# Side-chain swaps in an antibody Fv against ribosomal protein bL25

The target was large ribosomal subunit protein bL25 from Vibrio cholerae serotype O1.

Target sequence: MKFEAVLRTDLGKGASRRLRNTGYFPAIVYGGEAAPVSISLNHDDVMNQMDKPEFYEAIVLVIDGQEVKVKPQDVQRHAYKPKVEHMDFIRI

Starting heavy and light chains, each numbered sequentially: VH: QITLKESGPTLVKPTQTLTLTCTVSGFSLTDYKVNWIRQPPGKALEWLGVIFTIDGAQYNAAFMSRLTITKDNSKNQVVLTMNNMDPVDTATYYCARESGDNFSRSFGYWGQGTLVTVSS VL: DIQMTQSPSSLSASVGDRVTITCKASQDIYDNLAWYQQKPGKAPKLLIYDASTRFTGVPDRFSGSGYGTDFTFTISSLQPEDIATYFCQQYYLGRSTFGQGTKLEIK

A model of the two together, with the target as the first chain:
């Protein structure tokens, strides 16, 4: 499964809140030899796949046209709504 | 109500391995990250590492060669293991849950801490 | 590692005074900063997170401000129970570091 990702430039809470209001959520990609990168992902595109076992094994993120193989490490959810607030991914 | 409690030995000899358990209540380890932090007597806090909700951990580079953090979601336990203890590792060890329903990584809920003394 | 430089190291003030403590980060951390109170023999208590958001149950005399590298913590009117050590935490990209603390005493 594959998701389009967009690099972020303002990593503050205000920018993250505005991002979530447009149907996206912040995430971070780290591990391997490359530096960590902060991205945004389409919320519903990701959420619709999160009940599938293969989501937790391997994902492809497309970042600036480059495919990056990752797996999820962490999810932060809204306290009472079915919404993802943030995710961590590690490069594999 | 959210609680965390550290348990384990209070006295460890140099070169021995320290194992501490953080037992949590009022939240699930699949929903919230738990961190380990220590404070040497009279000194600043030092972040040791974090156990993630899905898989894996992240460690302070200064400790990562001898530090492991694991968890058991069904037992509500997070376990810190630190090898090759030295007297300079004498500190109060805390576990803490991150603050809330947003992605802030501040520490809103702390255990009471346990003092570990490393001495012959 | 992101270094946090906190000032002053210690501070004496009178009840009712306005108290200001600062933290400076060695690089841009945006608003990824928290402030804590710690009394002797006790675990830290979170007061402020995300630079300016008050944690639940924290009195409104405690406030924080800043963005980027320079952050300020303020007690608007010092109370006797506010005697403690105060310190900041940065959590940009998750690898937290702490300020060395400010010991606050009453004159």
């Amino acid at each position: 499964m594959k998701f389009e990702a967009v690099l972020r430039t303002d990593l503050g809470k205000g920018a993250s809140r505005r991002l979530r209001n447009t149907g996206y959520f912040p995430a971070i990609v780290y591990g391997g030899e490359a530096a960590p990168v902060s991205i945004s992902l389409n919320h519903d595109d990701v959420m619709n796949q999160m009940d599938k076992p293969e989501f937790y094994e391997a994902i492809v993120l497309v970042i600036d046209g480059q495919e990056v193989k990752v797996k999820p490490q962490d999810v932060q959810r809204h306290a009472y709504k079915p919404k993802v607030e943030h995710m961590d991914f590690i490069r594999i | 109500q959210i609680t965390l409690k550290e348990s384990g030995p209070t006295l460890v000899k140099p070169t021995q391995t320290l194992t501490l358990t953080c037992t949590v209540s009022g939240f699930s380890l699949t929903d919230y990250k738990v961190n380990w932090i220590r404070q040497p007597p009279g000194k600043a806090l030092e972040w040791l590492g974090v156990i993630f909700t899905i898989d894996g951990a992240q460690y302070n580079a200064a400790f990562m060669s001898r530090l492991t953090i694991t968890k058991d979601n069904s037992k509500n336990q997070v376990v810190l293991t630190m090898n090759n203890m030295d007297p300079v590792d004498t500190a109060t060890y805390y576990c803490a849950r991150e603050s809330g329903d947003n992605f802030s990584r501040s520490f809103g809920y702390w255990g009471q801490g346990t003092l570990v003394t490393v001495s012959s | 590692d992101i270094q946090m430089t906190q000032s002053p190291s210690s501070l004496s003030a009178s009840v009712g005074d306005r108290v200001t403590i600062t933290c400076k980060a060695s690089q841009d951390i945006y608003d990824n900063l928290a402030w804590y109170q710690q009394k002797p023999g006790k675990a830290p208590k979170l007061l402020i997170y995300d630079a300016s958001t008050r944690f639940t149950g924290v009195p409104d005399r405690f406030s924080g401000s800043g963005y980027g590298t320079d952050f300020t913590f303020t007690i608007s009117s010092l109370q006797p129970e506010d005697i403690a050590t105060y310190f900041c935490q940065q959590y940009y990209l998750g690898r937290s570091t702490f300020g060395q603390g400010t010991k606050l005493e009453i004159k």

However plausible they seem, the structures and binding effects described here were computed, not measured.

Mutant 1. Heavy F52R+D101N was predicted to bind far more loosely than the starting design. In CDR-H2, heavy F52 had rested against target Y30, Q73 and D74, while heavy D101 in CDR-H3 had only grazed target Q76 and E85. The mutant could not be placed reliably on the target. Trading a well-packed ring for a flexible, charged arginine was a plausible cause, although the swaps were not tested separately. The start remained the working design.

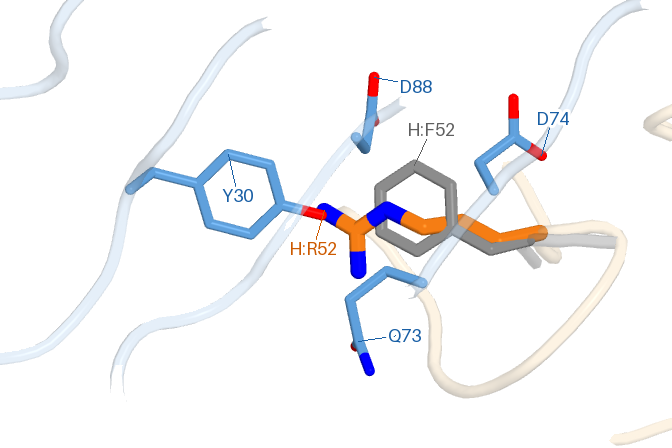
Heavy F52R beside target Y30, Q73, D74 and D88, with the old side chain gray, the new one orange and target residues blue. Here and below, any dashes link polar atoms that lie close in one sampled model; the text counts only contacts that most of the models share.

Mutant 2. For light D31H+D50W, the prediction was far worse. Light D31 in CDR-L1 had lain against target G12 and K13 and hydrogen-bonded to the K13 backbone, and light D50 in CDR-L2 had touched the same lysine. No dependable binding arrangement emerged, and the pair was dropped. Small acidic side chains suit the surroundings of a lysine, so the larger rings may have spoiled both fit and charge balance.

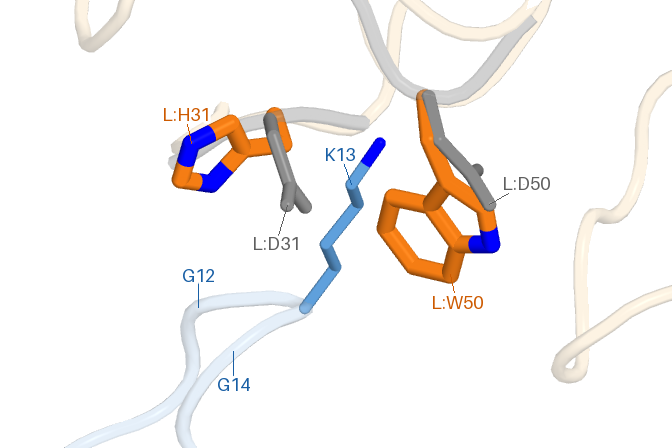
Light D31H+D50W near target G12, K13 and G14.

Mutant 3. After heavy K33H+G56S, predicted affinity fell sharply. Heavy K33 in CDR-H1 had formed a salt bridge with D74 on a target strand, and heavy G56 had just brushed target Q73. Histidine is shorter than lysine and mostly uncharged, so it probably could not keep that bridge, while serine may have restricted the CDR-H2 backbone. There was no trustworthy complex in which to check either idea, and neither swap was kept.

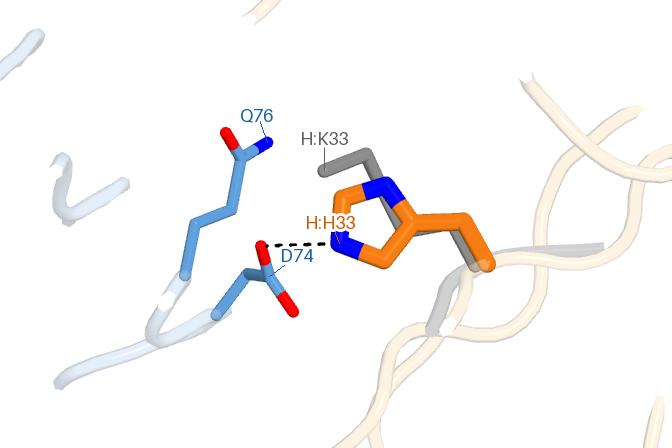
Heavy K33H with target D74 and Q76.

Mutant 4. Light D31W+Y92L was modelled as a much looser binder than the working design and was set aside. It replaced both the aspartate that hydrogen-bonded to the backbone of target K13 and a CDR-L3 tyrosine that leaned on target L11. The mutant's position on the target was too uncertain to interpret, and this result alone could not divide the blame.

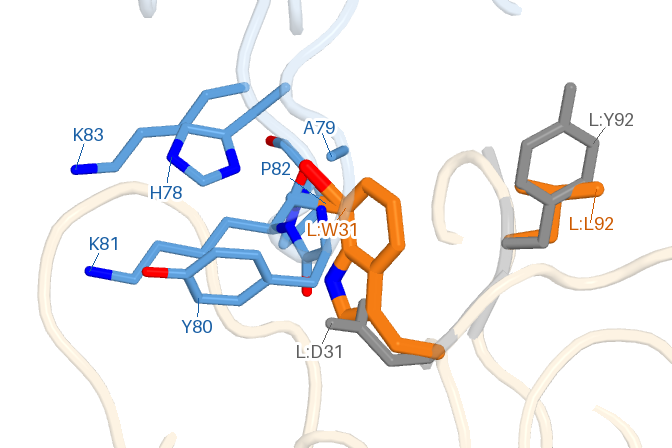
Light D31W+Y92L, with the old binder laid onto the new pose, near target H78, A79, Y80, K81, P82 and K83.

Mutant 5. The computed call on heavy I54L+F103Y was slightly better. Heavy L54 kept the isoleucine's contacts with target Y56 and P72 through V75. Heavy Y103 still met target Q76 and H86, but also reached K13, S16, R20 and P26 and hydrogen-bonded to S16. Elsewhere, light L93 gained contact with target P36, while heavy D55 lost its salt bridge to target K71 and its hydrogen bonds to Q73. The added hydroxyl seemed to suit its polar neighbours, with those losses perhaps limiting the benefit. This became the working design.

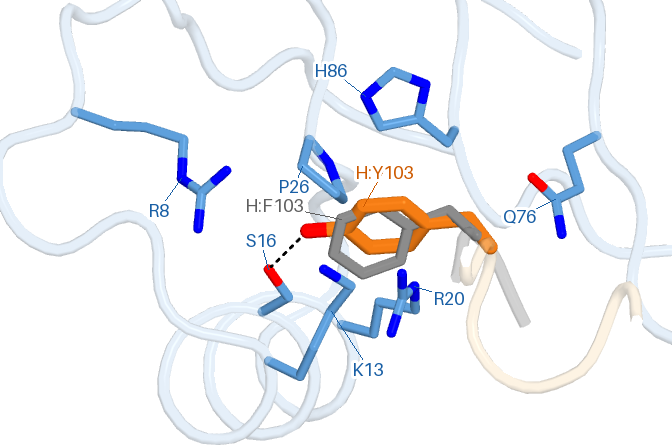
Heavy F103Y among target R8, K13, S16, R20, P26, Q76 and H86.

Mutant 6. With heavy L54W + light N32Y, expected affinity was greatly reduced. Heavy L54 had fitted against target Y56 and the P72–V75 strand, sharing a backbone hydrogen bond with Q73, and light N32 had hydrogen-bonded to target K13. Both swaps added bulk where the proteins already met, so crowding at either site might explain why no convincing complex formed. Neither was carried forward.

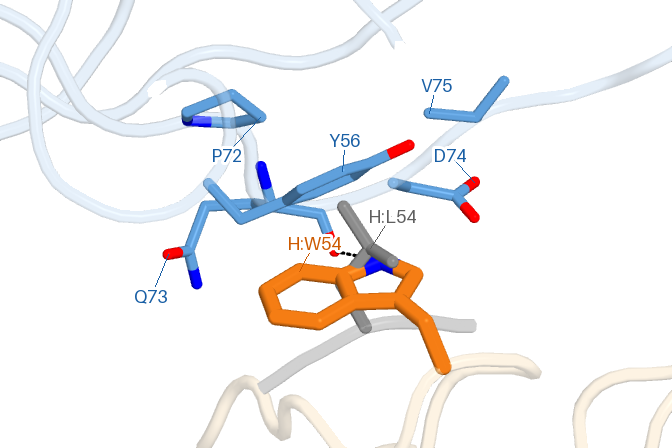
Heavy L54W beside target Y56, P72, Q73, D74 and V75.

Mutant 7. Heavy N102Q + light Y30L was predicted to hold the target far more weakly. Heavy N102 had touched target K13 and hydrogen-bonded to R20, and light Y30 had lain against target L11. Glutamine pushes the same amide farther out, and leucine lacks tyrosine's flat face. Either might have disturbed the fit, but the mutant gave no reliable structure to show which. The working design stood.

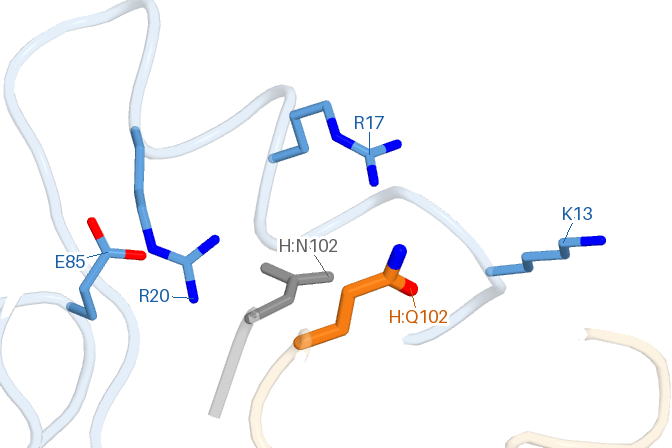
Heavy N102Q near target K13, R17, R20 and E85.

Mutant 8. Light S52D+T53D came out slightly better in the prediction. Neither CDR-L2 position had been in steady contact before. Now light D52 formed a salt bridge with target K13, and light D53 bridged to both K13 and R17. Light D50 also gained a backbone hydrogen bond to that lysine. In exchange, heavy N102 and Y103 stopped packing against target K13, and heavy Y103 left target P26. Negative charge apparently complemented this basic patch, and both swaps joined the working design.

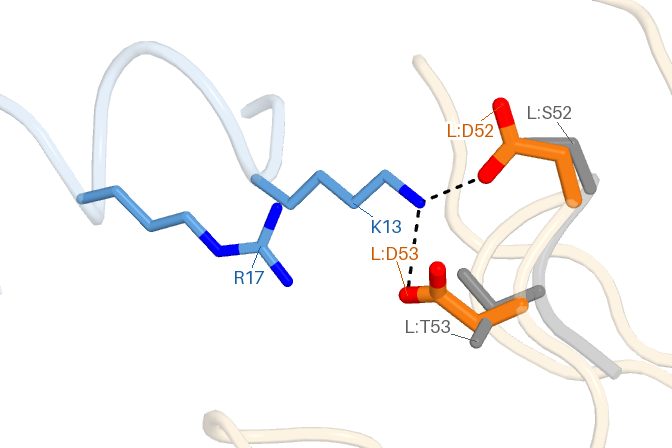
Light S52D+T53D with target K13 and R17.

Mutant 9. Modelled affinity after light Y30W was slightly reduced. The tryptophan kept the tyrosine's contact with target L11 and extended to G12, and heavy D101 picked up target A79. However, heavy L54 lost its backbone hydrogen bond with target Q73, and heavy N102 lost its hydrogen bond to target R20. The larger ring may have nudged the whole Fv, gaining local contact at a distant cost. Tyrosine stayed.

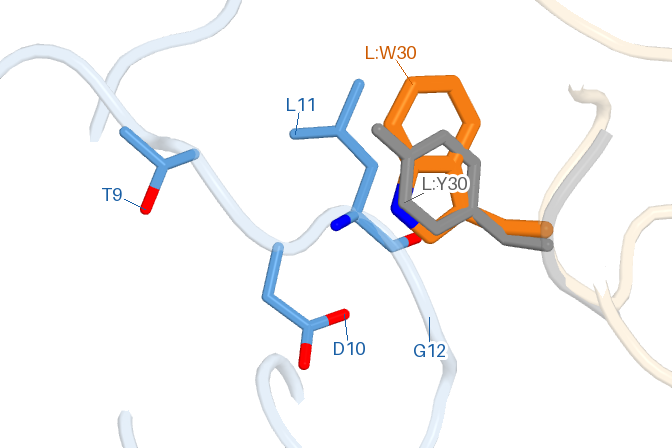
Light Y30W along target T9, D10, L11 and G12.

Mutant 10. Heavy Q58V + light R95L was predicted to bind far more tightly than the working design. Neither long polar side chain had engaged the target consistently. In their place, heavy V58 nestled against target Y30 and I90, and light L95 against target P36. Heavy K33 added a salt bridge to target D88, and heavy F52 reached target D88 and I90, although heavy T53 lost hydrogen bonds to target D74 and V75 and heavy L54 parted from target Y56. Compact nonpolar side chains probably let the Fv cover more hydrophobic surface. Both swaps were kept and shared the credit.

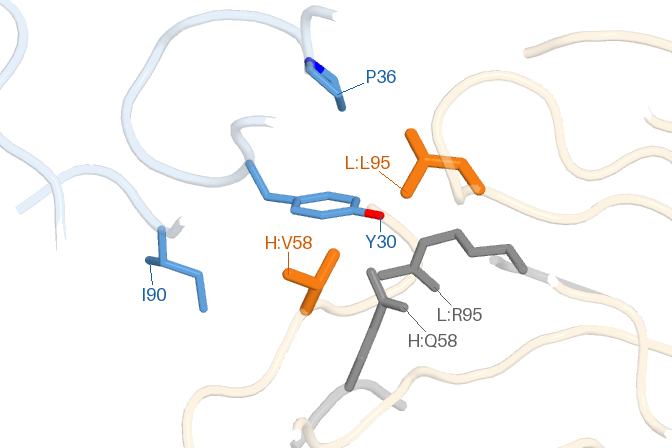
Heavy Q58V + light R95L with target Y30, P36 and I90.

Mutant 11. For heavy N102D + light L93F, the computed verdict was far worse. By this stage heavy N102 had no lasting contact, whereas light L93 sat against target L11, P36, V37 and S38. A rigid phenyl ring may have been too large for that site, though the new charge in CDR-H3 could also have mattered. The mutant found no credible placement and was discarded.

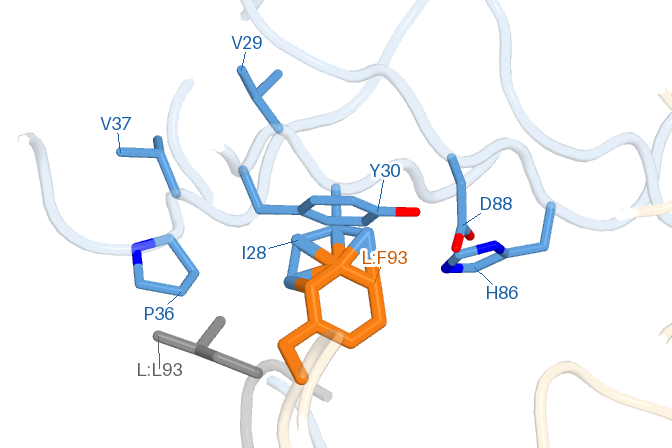
Light L93F near target I28, V29, Y30, P36, V37, H86 and D88.

Mutant 12. After light D53Q, predicted affinity dipped slightly. The aspartate had made a salt bridge with target K13, which the neutral glutamine only skimmed. Heavy Y103 gained a hydrogen bond to target R20, heavy G100 lost one to target Q76, and CDR-L1 contacts shuffled around target D10 and G12. This single swap suggested a modest benefit from negative charge at light 53, and the aspartate was retained.

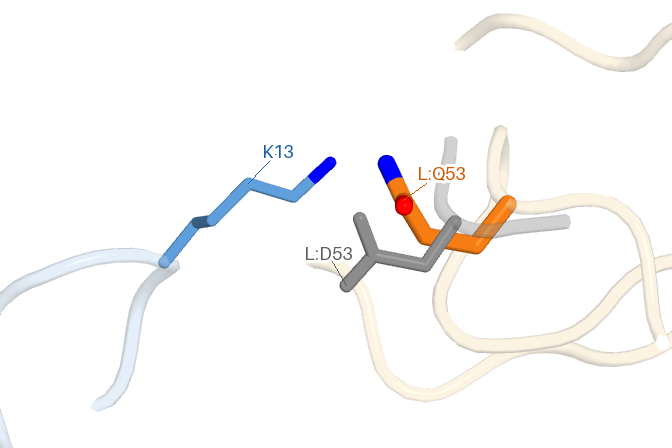
Light D53Q beside target K13.

Mutant 13. Light Y92L was modelled as a tighter binder than the working design. Leucine met target L11 just as tyrosine had, and light N32 gained a hydrogen bond to the backbone of that target residue. The smaller side chain may have let the target loop settle closer, and the swap was adopted. Its effect here pointed to light D31W as the likelier problem in mutant 4, although the rest of the design had changed since then.

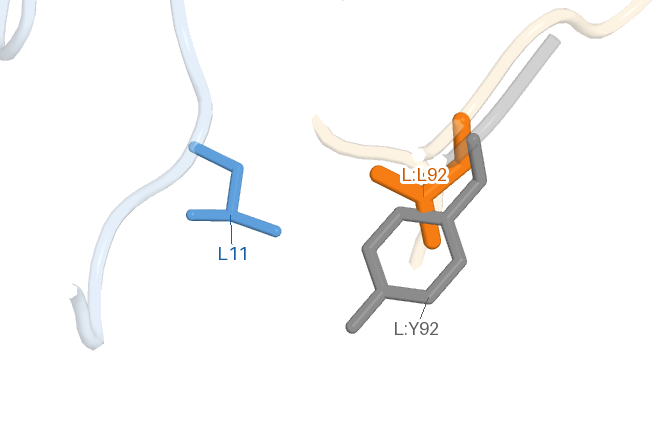
Light Y92L beside target L11.

Mutant 14. Heavy L54R+S99N made about no difference to predicted binding. Heavy R54 kept the packing and backbone hydrogen bond with target Q73 while exchanging target P72 for Y56. Heavy 99 had no steady contact as either serine or asparagine. Heavy F52 lost contact with target D74, and light L93 with target V37. Arginine's flexible hydrocarbon stem may have stood in for leucine. The working design was left as it was.

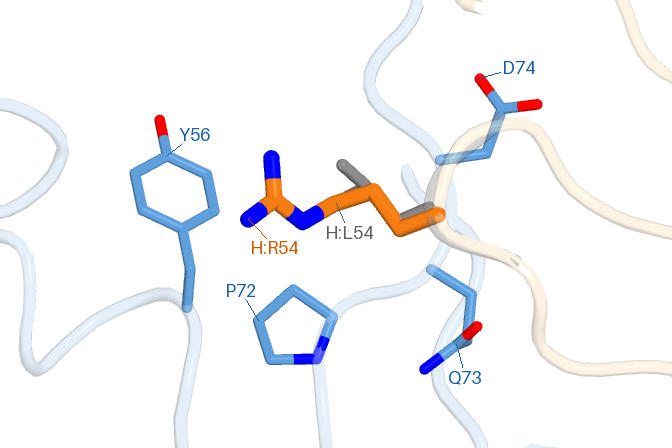
Heavy L54R near target Y56, P72, Q73 and D74.

The best design overall was mutant 13, which carried heavy I54L+Q58V+F103Y and light S52D+T53D+Y92L+R95L. Its predicted binding was far better than the start's, and its interface was modelled with confidence.

Final sequences: VH: QITLKESGPTLVKPTQTLTLTCTVSGFSLTDYKVNWIRQPPGKALEWLGVIFTLDGAVYNAAFMSRLTITKDNSKNQVVLTMNNMDPVDTATYYCARESGDNYSRSFGYWGQGTLVTVSS VL: DIQMTQSPSSLSASVGDRVTITCKASQDIYDNLAWYQQKPGKAPKLLIYDADDRFTGVPDRFSGSGYGTDFTFTISSLQPEDIATYFCQQYLLGLSTFGQGTKLEIK

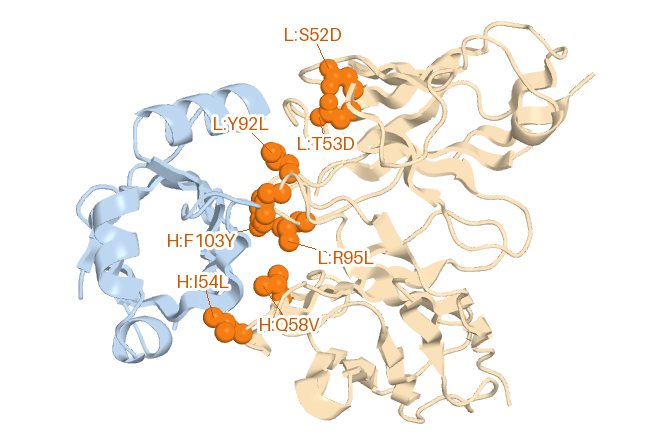
The whole final complex, with the target pale blue, the binder pale orange and the side chains that differ from the start as orange spheres.

On the target's strands, the predictions favored a positive heavy K33 paired with target D74 and D88, and an aromatic heavy F52 against target Y30, Q73 and I90. Heavy 54 made its backbone hydrogen bond to target Q73 as isoleucine, leucine or arginine, and heavy 103 met target Q76 with an aromatic ring. The largest predicted gain came from compact nonpolar residues placed together at heavy 58 and light 95, facing target Y30, I90 and P36.

Around target L11, the predictions favored leucines at light 92 and 93, and narrowly preferred tyrosine to tryptophan at light 30. Around target K13, they favored aspartates at light 31, 50, 52 and 53. They argued against removing these charges or heavy K33 and F52, and against introducing bulky rings at heavy 54 or light 31, 32, 50 and 93. Every severe predicted loss came from a pair of swaps, however, so most of those warnings remained tentative for any single position.